# A nanobody against the phosphatase YihX

Target, alpha-D-glucose 1-phosphate phosphatase YihX from Chloroflexota: MKKNFAFLFDFGNVLVRWDMHNIFDAHFPSPAAVDAFLKEIRFFEWNALMDGGLPFSEGVARASAQYPQYAHLFRLWDERWLETVREPIEGSVAIVRRLKRAGHPLYILSNVSHEKFPQAQQAHPFLALFDEIFMSSRLGVNKPDPRAYRLALQGMERPADEVVFIDDALPNVEAARGLGIASVHFQSPRQLEGELKQMGVL

Starting nanobody (VHH): QVQLVESGGGLVRPGGSLRLSCAASGSLFSFSRMGWYRQAPGKQRELVARIFRNGSIEYADSVKGRFTISRDNAKNAVYLQMNSLKPEDTAVYYCNAVPYSNGLVKYWGQGTQVTVSS

Predicted starting complex, target first:
Amino acid sequence: MKKNFAFLFDFGNVLVRWDMHNIFDAHFPSPAAVDAFLKEIRFFEWNALMDGGLPFSEGVARASAQYPQYAHLFRLWDERWLETVREPIEGSVAIVRRLKRAGHPLYILSNVSHEKFPQAQQAHPFLALFDEIFMSSRLGVNKPDPRAYRLALQGMERPADEVVFIDDALPNVEAARGLGIASVHFQSPRQLEGELKQMGVL
Amino acid sequence: QVQLVESGGGLVRPGGSLRLSCAASGSLFSFSRMGWYRQAPGKQRELVARIFRNGSIEYADSVKGRFTISRDNAKNAVYLQMNSLKPEDTAVYYCNAVPYSNGLVKYWGQGTQVTVSS
């Protein structure tokens, strides 16, 4: 049976590069010092709170209370978030355009705050190709929690076997597969194109 | 918040046409996915057609080529033009709105009856 697959894309490091160095390099003597800072403050655990729905104002307040010496850097993250996602991955965008022209429904499932994502939508016109965008902060759960995928499927009104999920993070891919969602572990646009051709959709 | 009121239902002969309208009130209409669903007696509510904020449209296979969904953001309205109606299209038709930024919150109208009969 031929199925008209819907495609569920990750945003960061699949459709656009996500790079905190874009805003932090100017505040540290080296890229290694930026990496050490991100590790010291457990940046990704902290940011995951806002991805899950915590307001940025509260996230900044909490981090600033714990690391007062870095308060200006937490505000910098809040104020200049868009600069960390400024560069599209053109090979991925080209694939998205091909899928849209072929009549496939297109969706995004992203660990991201609804306070910030509209900035990306204004900066990246290709995002208008997507029929709906599921933001973890609106869902109230982050990938790889199975509830994120179940809520996205409910929003799409599609069963798992009609959806192909594409994400660069292996835990996110494994979680989707555990729910019966055919999934591509994104490594590059060329690898993605090859896998989609093997599935018969390109 | 969105409030939805359907109109345009009625009795029509097989092969006939009807145009359903859904008047929306509220500040989020232009940011919402809009849709038409139907429920026949003893059946589950099913998607008929939906139109996304980006203008993409989806139809149920059973209505492709016969039904057309459209939206007019200036009038806060969504429409369903139903041509070549069949007895199988008999149902209560519901308008639906899903806000762009929260795909889980759905607003429904009260429905309008469409009956296709000789």

The site on YihX comprised the strand residues Y107 and E132 to F134, together with the surrounding loops and helices. It offered the acidic D131, E132 and E157, the basic K100, R138 and R158, and the nonpolar F134, L139 and L151. Numbering runs sequentially along each chain and follows no antibody scheme.

Every statement about binding here rests on how the interfaces of predicted structures were scored, and nothing was measured.

In the starting model, nanobody R33, Y37, R50 and K106 gathered around target E157. CDR2 lay against target D131, while CDR3 reached R138, L139 and L151. Each trial was compared with the baseline, meaning the best design up to that point.

## CDR2 at the D131 loop

Trial 1 made the change F52V, and the design ranked far lower. The CDR2 phenylalanine had rested against target D131, whereas the valine variant could not be placed reliably on the target. A short, branched side chain probably cannot fill the space of the ring, although there were no dependable new contacts to confirm this.

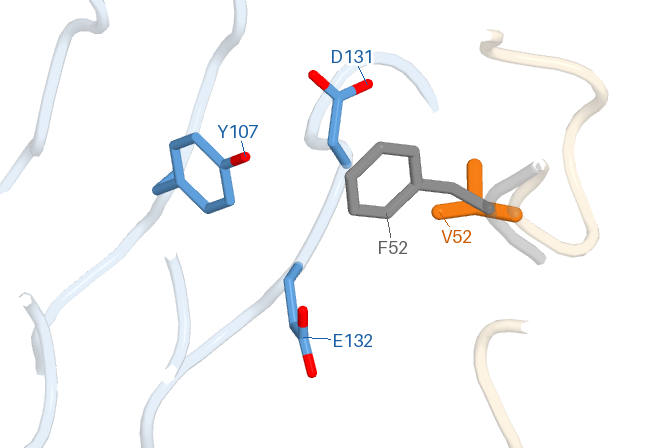
F52V laid onto the baseline pose, with the old side chain in gray, the new one in orange, and target Y107, D131 and E132 in blue. These views use one predicted model apiece and draw its polar contacts as dashes; the description keeps to bonds found in a majority of the models.

With N54S in trial 2, computed binding went down sharply. The asparagine had hydrogen-bonded to target D131 and to the backbone of A128, L129 and F130. Serine bonded to K100 and D131 and lay against the latter, but the backbone bonds were gone. This suggests that the longer amide's hold on the main chain was worth more than the replacement contacts.

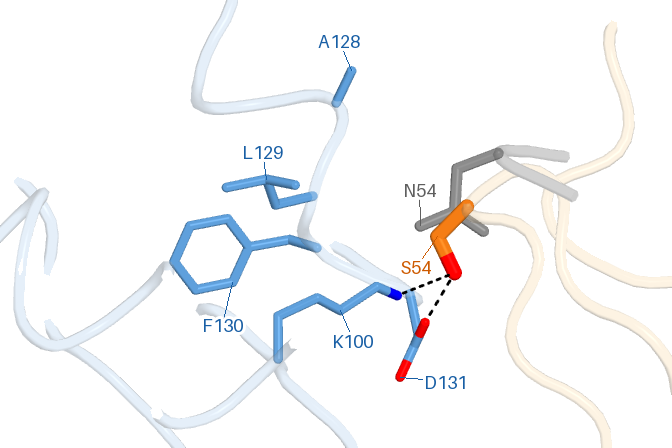
N54S beside target K100, A128, L129, F130 and D131.

## CDR3 at L139 and L151

In trial 3, L104D was predicted to impair binding severely. The CDR3 leucine had nestled against target L139 and L151, while aspartate found no lasting partner. The likely cost was the loss of nonpolar packing, compounded by placing a carboxylate, which prefers water, beside leucines.

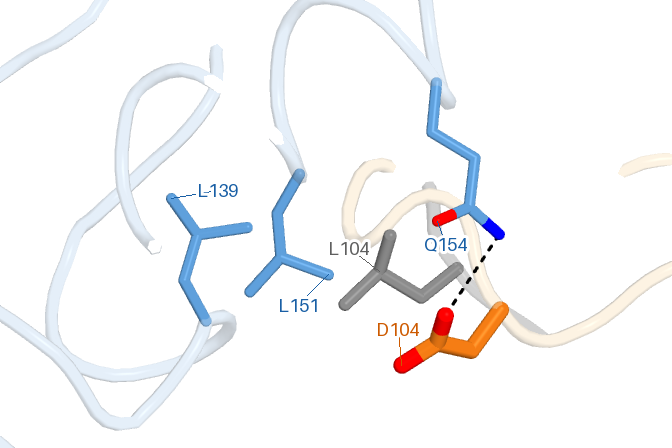
L104D with target L139, L151 and Q154.

## CDR2 between E157 and D131

Trial 4 introduced R50K, which was predicted to bind worse. In the baseline, this CDR2 arginine formed a salt bridge with target E157 and a hydrogen bond to the M156 backbone, despite the nearby positive charge of R158. Lysine kept only the salt bridge. Charge alone was apparently not enough, since arginine's broad guanidinium group can donate hydrogen bonds over a wider span.

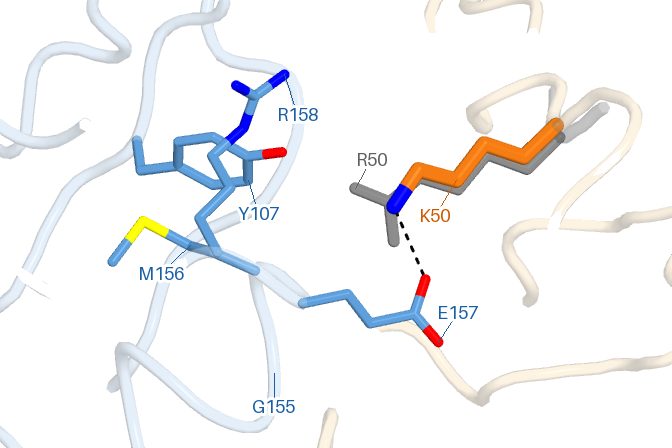
R50K near target Y107 and the stretch from G155 to R158.

R50Q, in trial 5, ranked far lower than the baseline. The arginine's bonds to target M156 and E157 gave way to a complex with no trustworthy arrangement. Glutamine can donate hydrogen bonds, but it is shorter and neutral, so the missing salt bridge may explain why it fared worse than lysine.

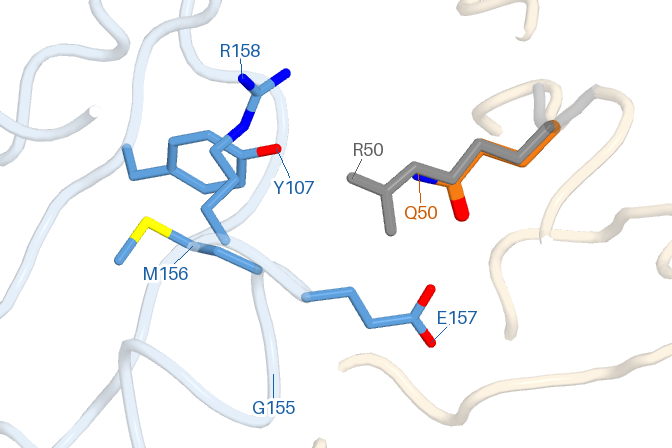
R50Q laid onto the baseline pose, with target Y107, M156, E157 and R158.

Computed binding also went far down with R50L in trial 6. Again the prediction did not settle on a convincing pose. Leucine can neither pair with target E157 nor bond to the M156 backbone through its side chain, and nonpolar bulk seemed no substitute in this polar spot.

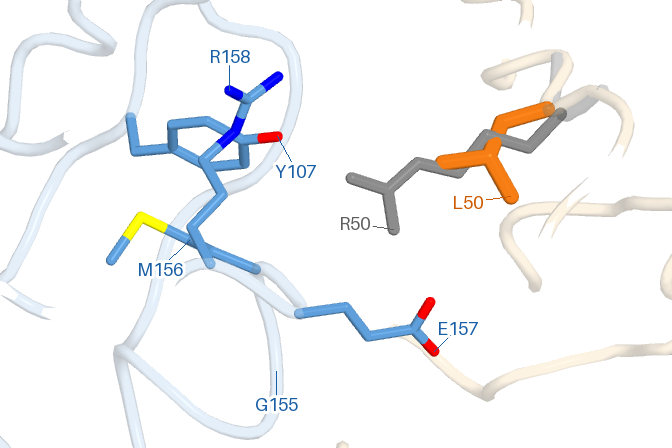
R50L superposed on the baseline pose, among target Y107, M156, E157 and R158.

Trial 7 tested F52L, and the variant was predicted to bind much worse. Where phenylalanine had covered target D131, leucine left the nanobody's position uncertain. Taken with valine, this suggests that the position needed more than hydrophobicity, perhaps the reach or flat face of the ring.

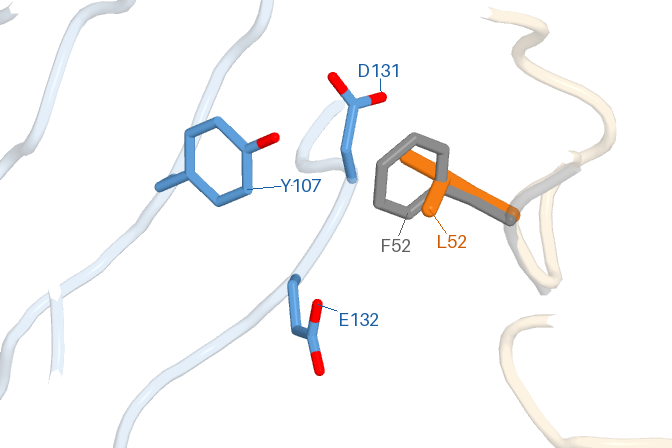
F52L laid onto the baseline pose beside target Y107, D131 and E132.

In trial 8, F52M ranked lower, though by less than the branched replacements. Methionine preserved the packing against target D131. Elsewhere, nanobody R50 gained a hydrogen bond to target Y107, and nanobody R53 a salt bridge to target E132. A long, flexible chain may partly imitate the ring, but the contacts alone do not explain the remaining deficit.

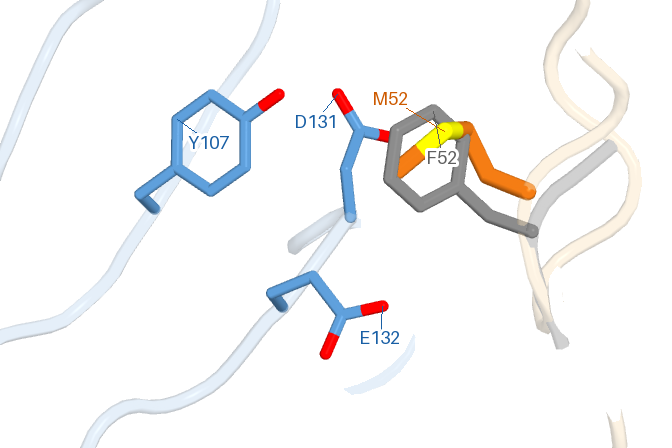
F52M with target Y107, D131 and E132.

## CDR3 and CDR2 along the stretch from D131 to L139

P99L, in trial 9, was predicted to improve binding. Neither proline nor leucine made persistent contact with the target from this CDR3 position. However, nanobody S32 and Y100 gained hydrogen bonds to target E132, and Y100 also packed against it, while nanobody N54 lost its bond to target D131. The effect was presumably indirect, with the removal of proline's backbone constraint letting the loop settle differently. P99L was carried into the baseline.

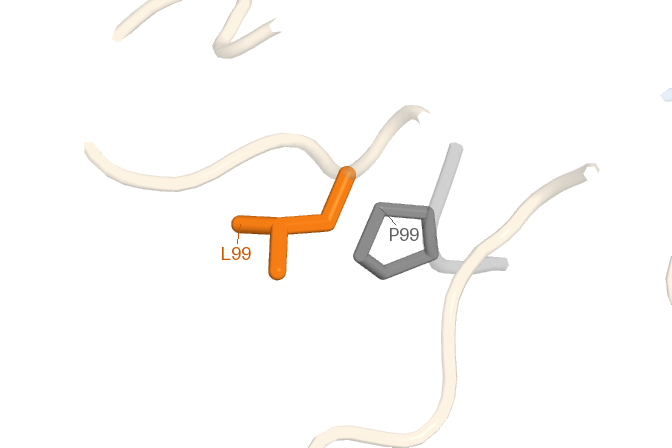
P99L, with no target residue close enough to be drawn.

Trial 10 added N102D, and computed binding went down. The backbone of N102 had hydrogen-bonded to that of target R138, which the aspartate only grazed. Nanobody Y100 also lost its hold on target E132, and nanobody G103 its backbone bond to target L139. Bonds from nanobody N54 to target D131 and from the S101 backbone to target R138 returned, but nanobody E58 came near the like charge of D131. An acid next to an arginine looks attractive, yet here it seems to have shifted the loop without forming a salt bridge.

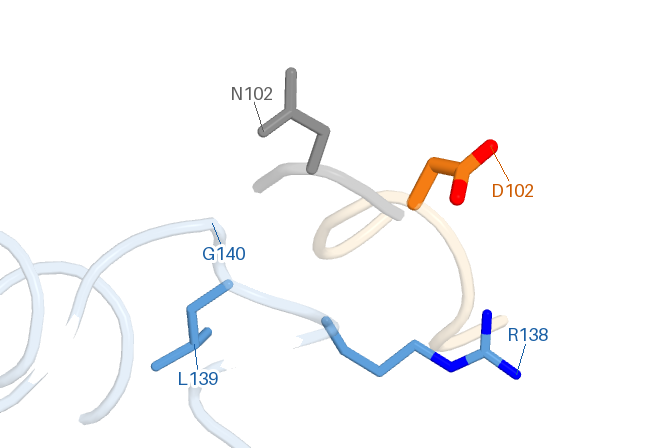
N102D beside target R138, L139 and G140.

Trial 11 repeated F52L, now alongside P99L, and it ranked far lower. In this baseline the ring lay against both D131 and E132 of the target, and leucine once more yielded no dependable pose. The altered CDR3 evidently did not relieve the need for phenylalanine in CDR2.

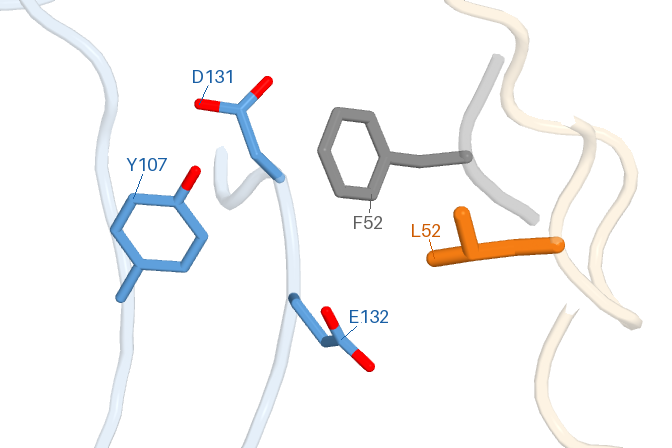
F52L near target Y107, D131 and E132.

With S101E in trial 12, the nanobody was predicted to bind better. Serine had only brushed target R138, whereas glutamate formed a salt bridge with it, leaving the other contacts unchanged. Unlike the aspartate at 102, this acid apparently had the position and reach to meet the arginine without disturbing the loop. The baseline became P99L+S101E.

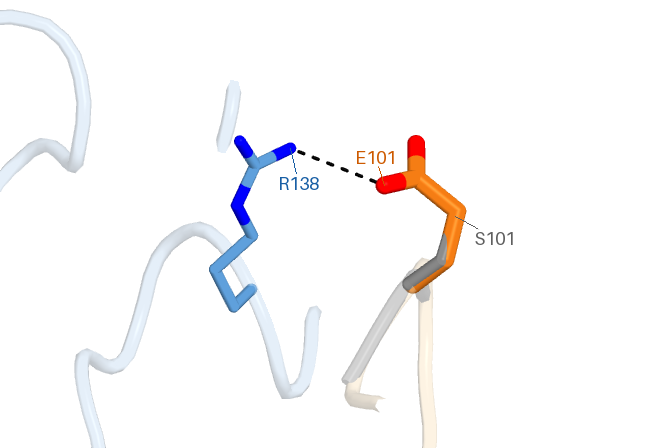
S101E and target R138.

Y100Q, in trial 13, was predicted to impair binding. The tyrosine had hydrogen-bonded to target E132 and spread across E132, F134, R138 and L139. Glutamine instead bonded to the backbone of target I133, and nanobody S56 gained a bond to target K100. These polar contacts probably could not repay the loss of a broad aromatic surface, and tyrosine stayed.

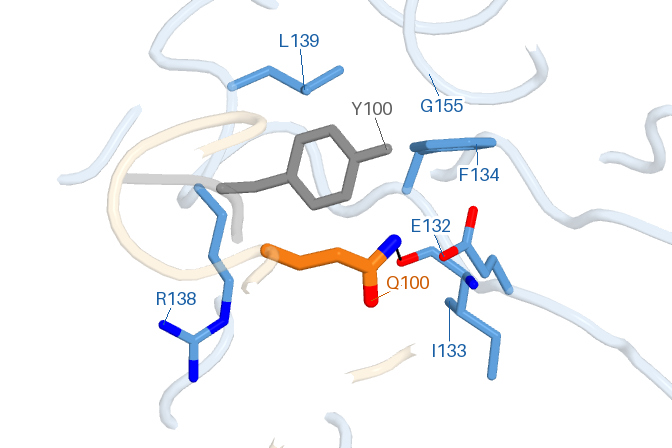
Y100Q among target E132, I133, F134, R138 and L139.

## The E157 loop and the surface around E132

Trial 14 made the change R50I, and computed binding went down steeply. Arginine had still been bonded to target E157 and the M156 backbone, while the isoleucine variant had no well-defined placement. As with glutamine and leucine, removing the positive charge appeared to cost more than changing its shape to lysine.

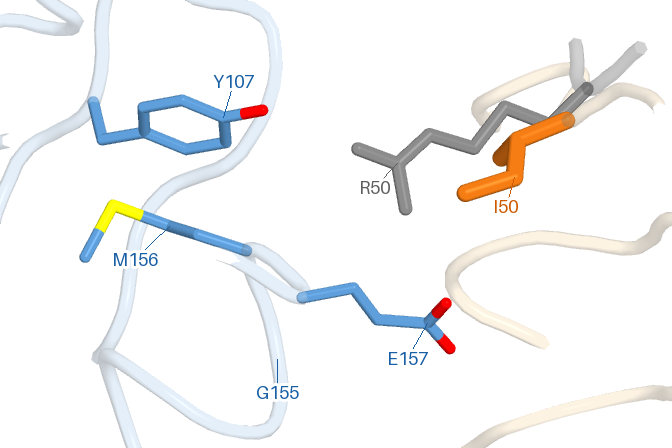
R50I laid onto the baseline pose, with target Y107, G155, M156 and E157.

In trial 15, G103L ranked higher. The CDR3 glycine had made backbone hydrogen bonds with target R138 and L139, and leucine traded these for packing against E132 and F134. Nanobody Y100 gave up its own contacts with that pair. Meanwhile, nanobody R33 came to rest against target E132, and nanobody N54 and S56 regained hydrogen bonds to target D131 and K100, respectively. Leucine plausibly suited the F134 ring and the aliphatic part of E132, although with so much rearrangement no single contact can take the credit. G103L joined the baseline.

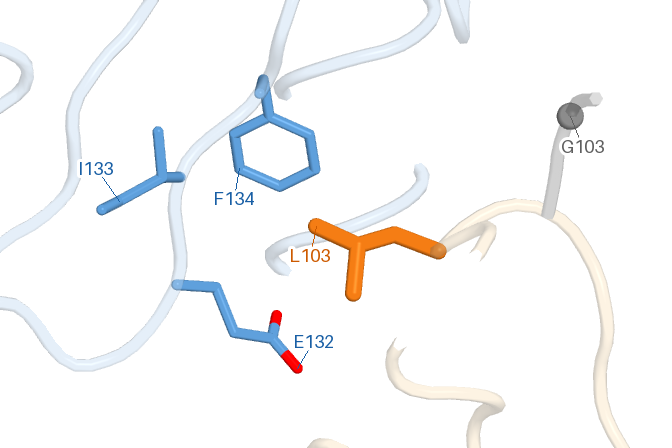
G103L, with the old binder laid onto the new pose, beside target E132, I133 and F134.

F52N, in trial 16, was predicted to bind far worse. Asparagine still touched target D131 but lacked the ring's packing against E132. Nanobody E58 no longer sat near the like charge of D131, yet that did not rescue the design. A small polar group seemed no better than valine or leucine at replacing the ring, even beside acidic residues.

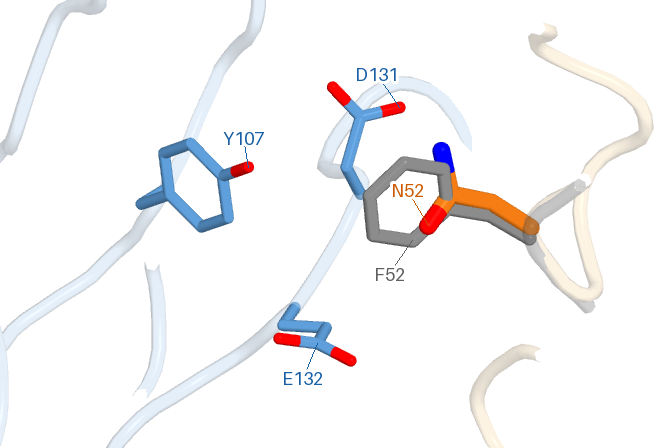
F52N with target Y107, D131 and E132.

## The interface as a whole

The best design carried P99L+S101E+G103L, all in CDR3, and ranked far higher than the starting nanobody, with a confidently predicted interface.

Final nanobody: QVQLVESGGGLVRPGGSLRLSCAASGSLFSFSRMGWYRQAPGKQRELVARIFRNGSIEYADSVKGRFTISRDNAKNAVYLQMNSLKPEDTAVYYCNAVLYENLLVKYWGQGTQVTVSS

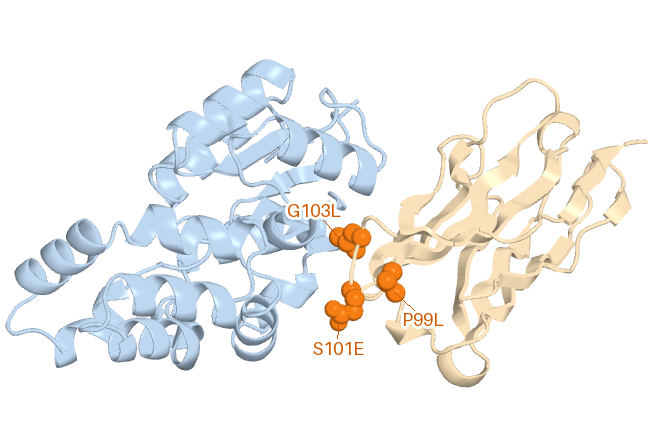
The whole final complex, with the target in pale blue, the nanobody in pale orange, and the side chains of P99L+S101E+G103L as orange spheres.

Against this target, the predictions favor keeping the CDR2 core. That means arginine at 50 to engage target E157 and the M156 backbone, phenylalanine at 52 to cover D131 and E132, and asparagine at 54 to reach the backbone around A128 and F130. Nanobody S32, R33, Y37, S56, E58 and K106 supplied further polar contacts in the final model, but they were never varied, so their importance is untested.

In CDR3, the predictions favor leucine over proline at 99, glutamate at 101 to pair with target R138, and leucines at 103 and 104 against target F134 and L139. Tyrosine was preferred to glutamine at 100, though that comparison preceded G103L. They argue against neutral residues at 50, where even lysine fell short, against smaller or nonaromatic side chains at 52, and against serine at 54. Aspartate at 102 or 104 is also disfavored: added negative charge improved computed binding only where it formed a salt bridge.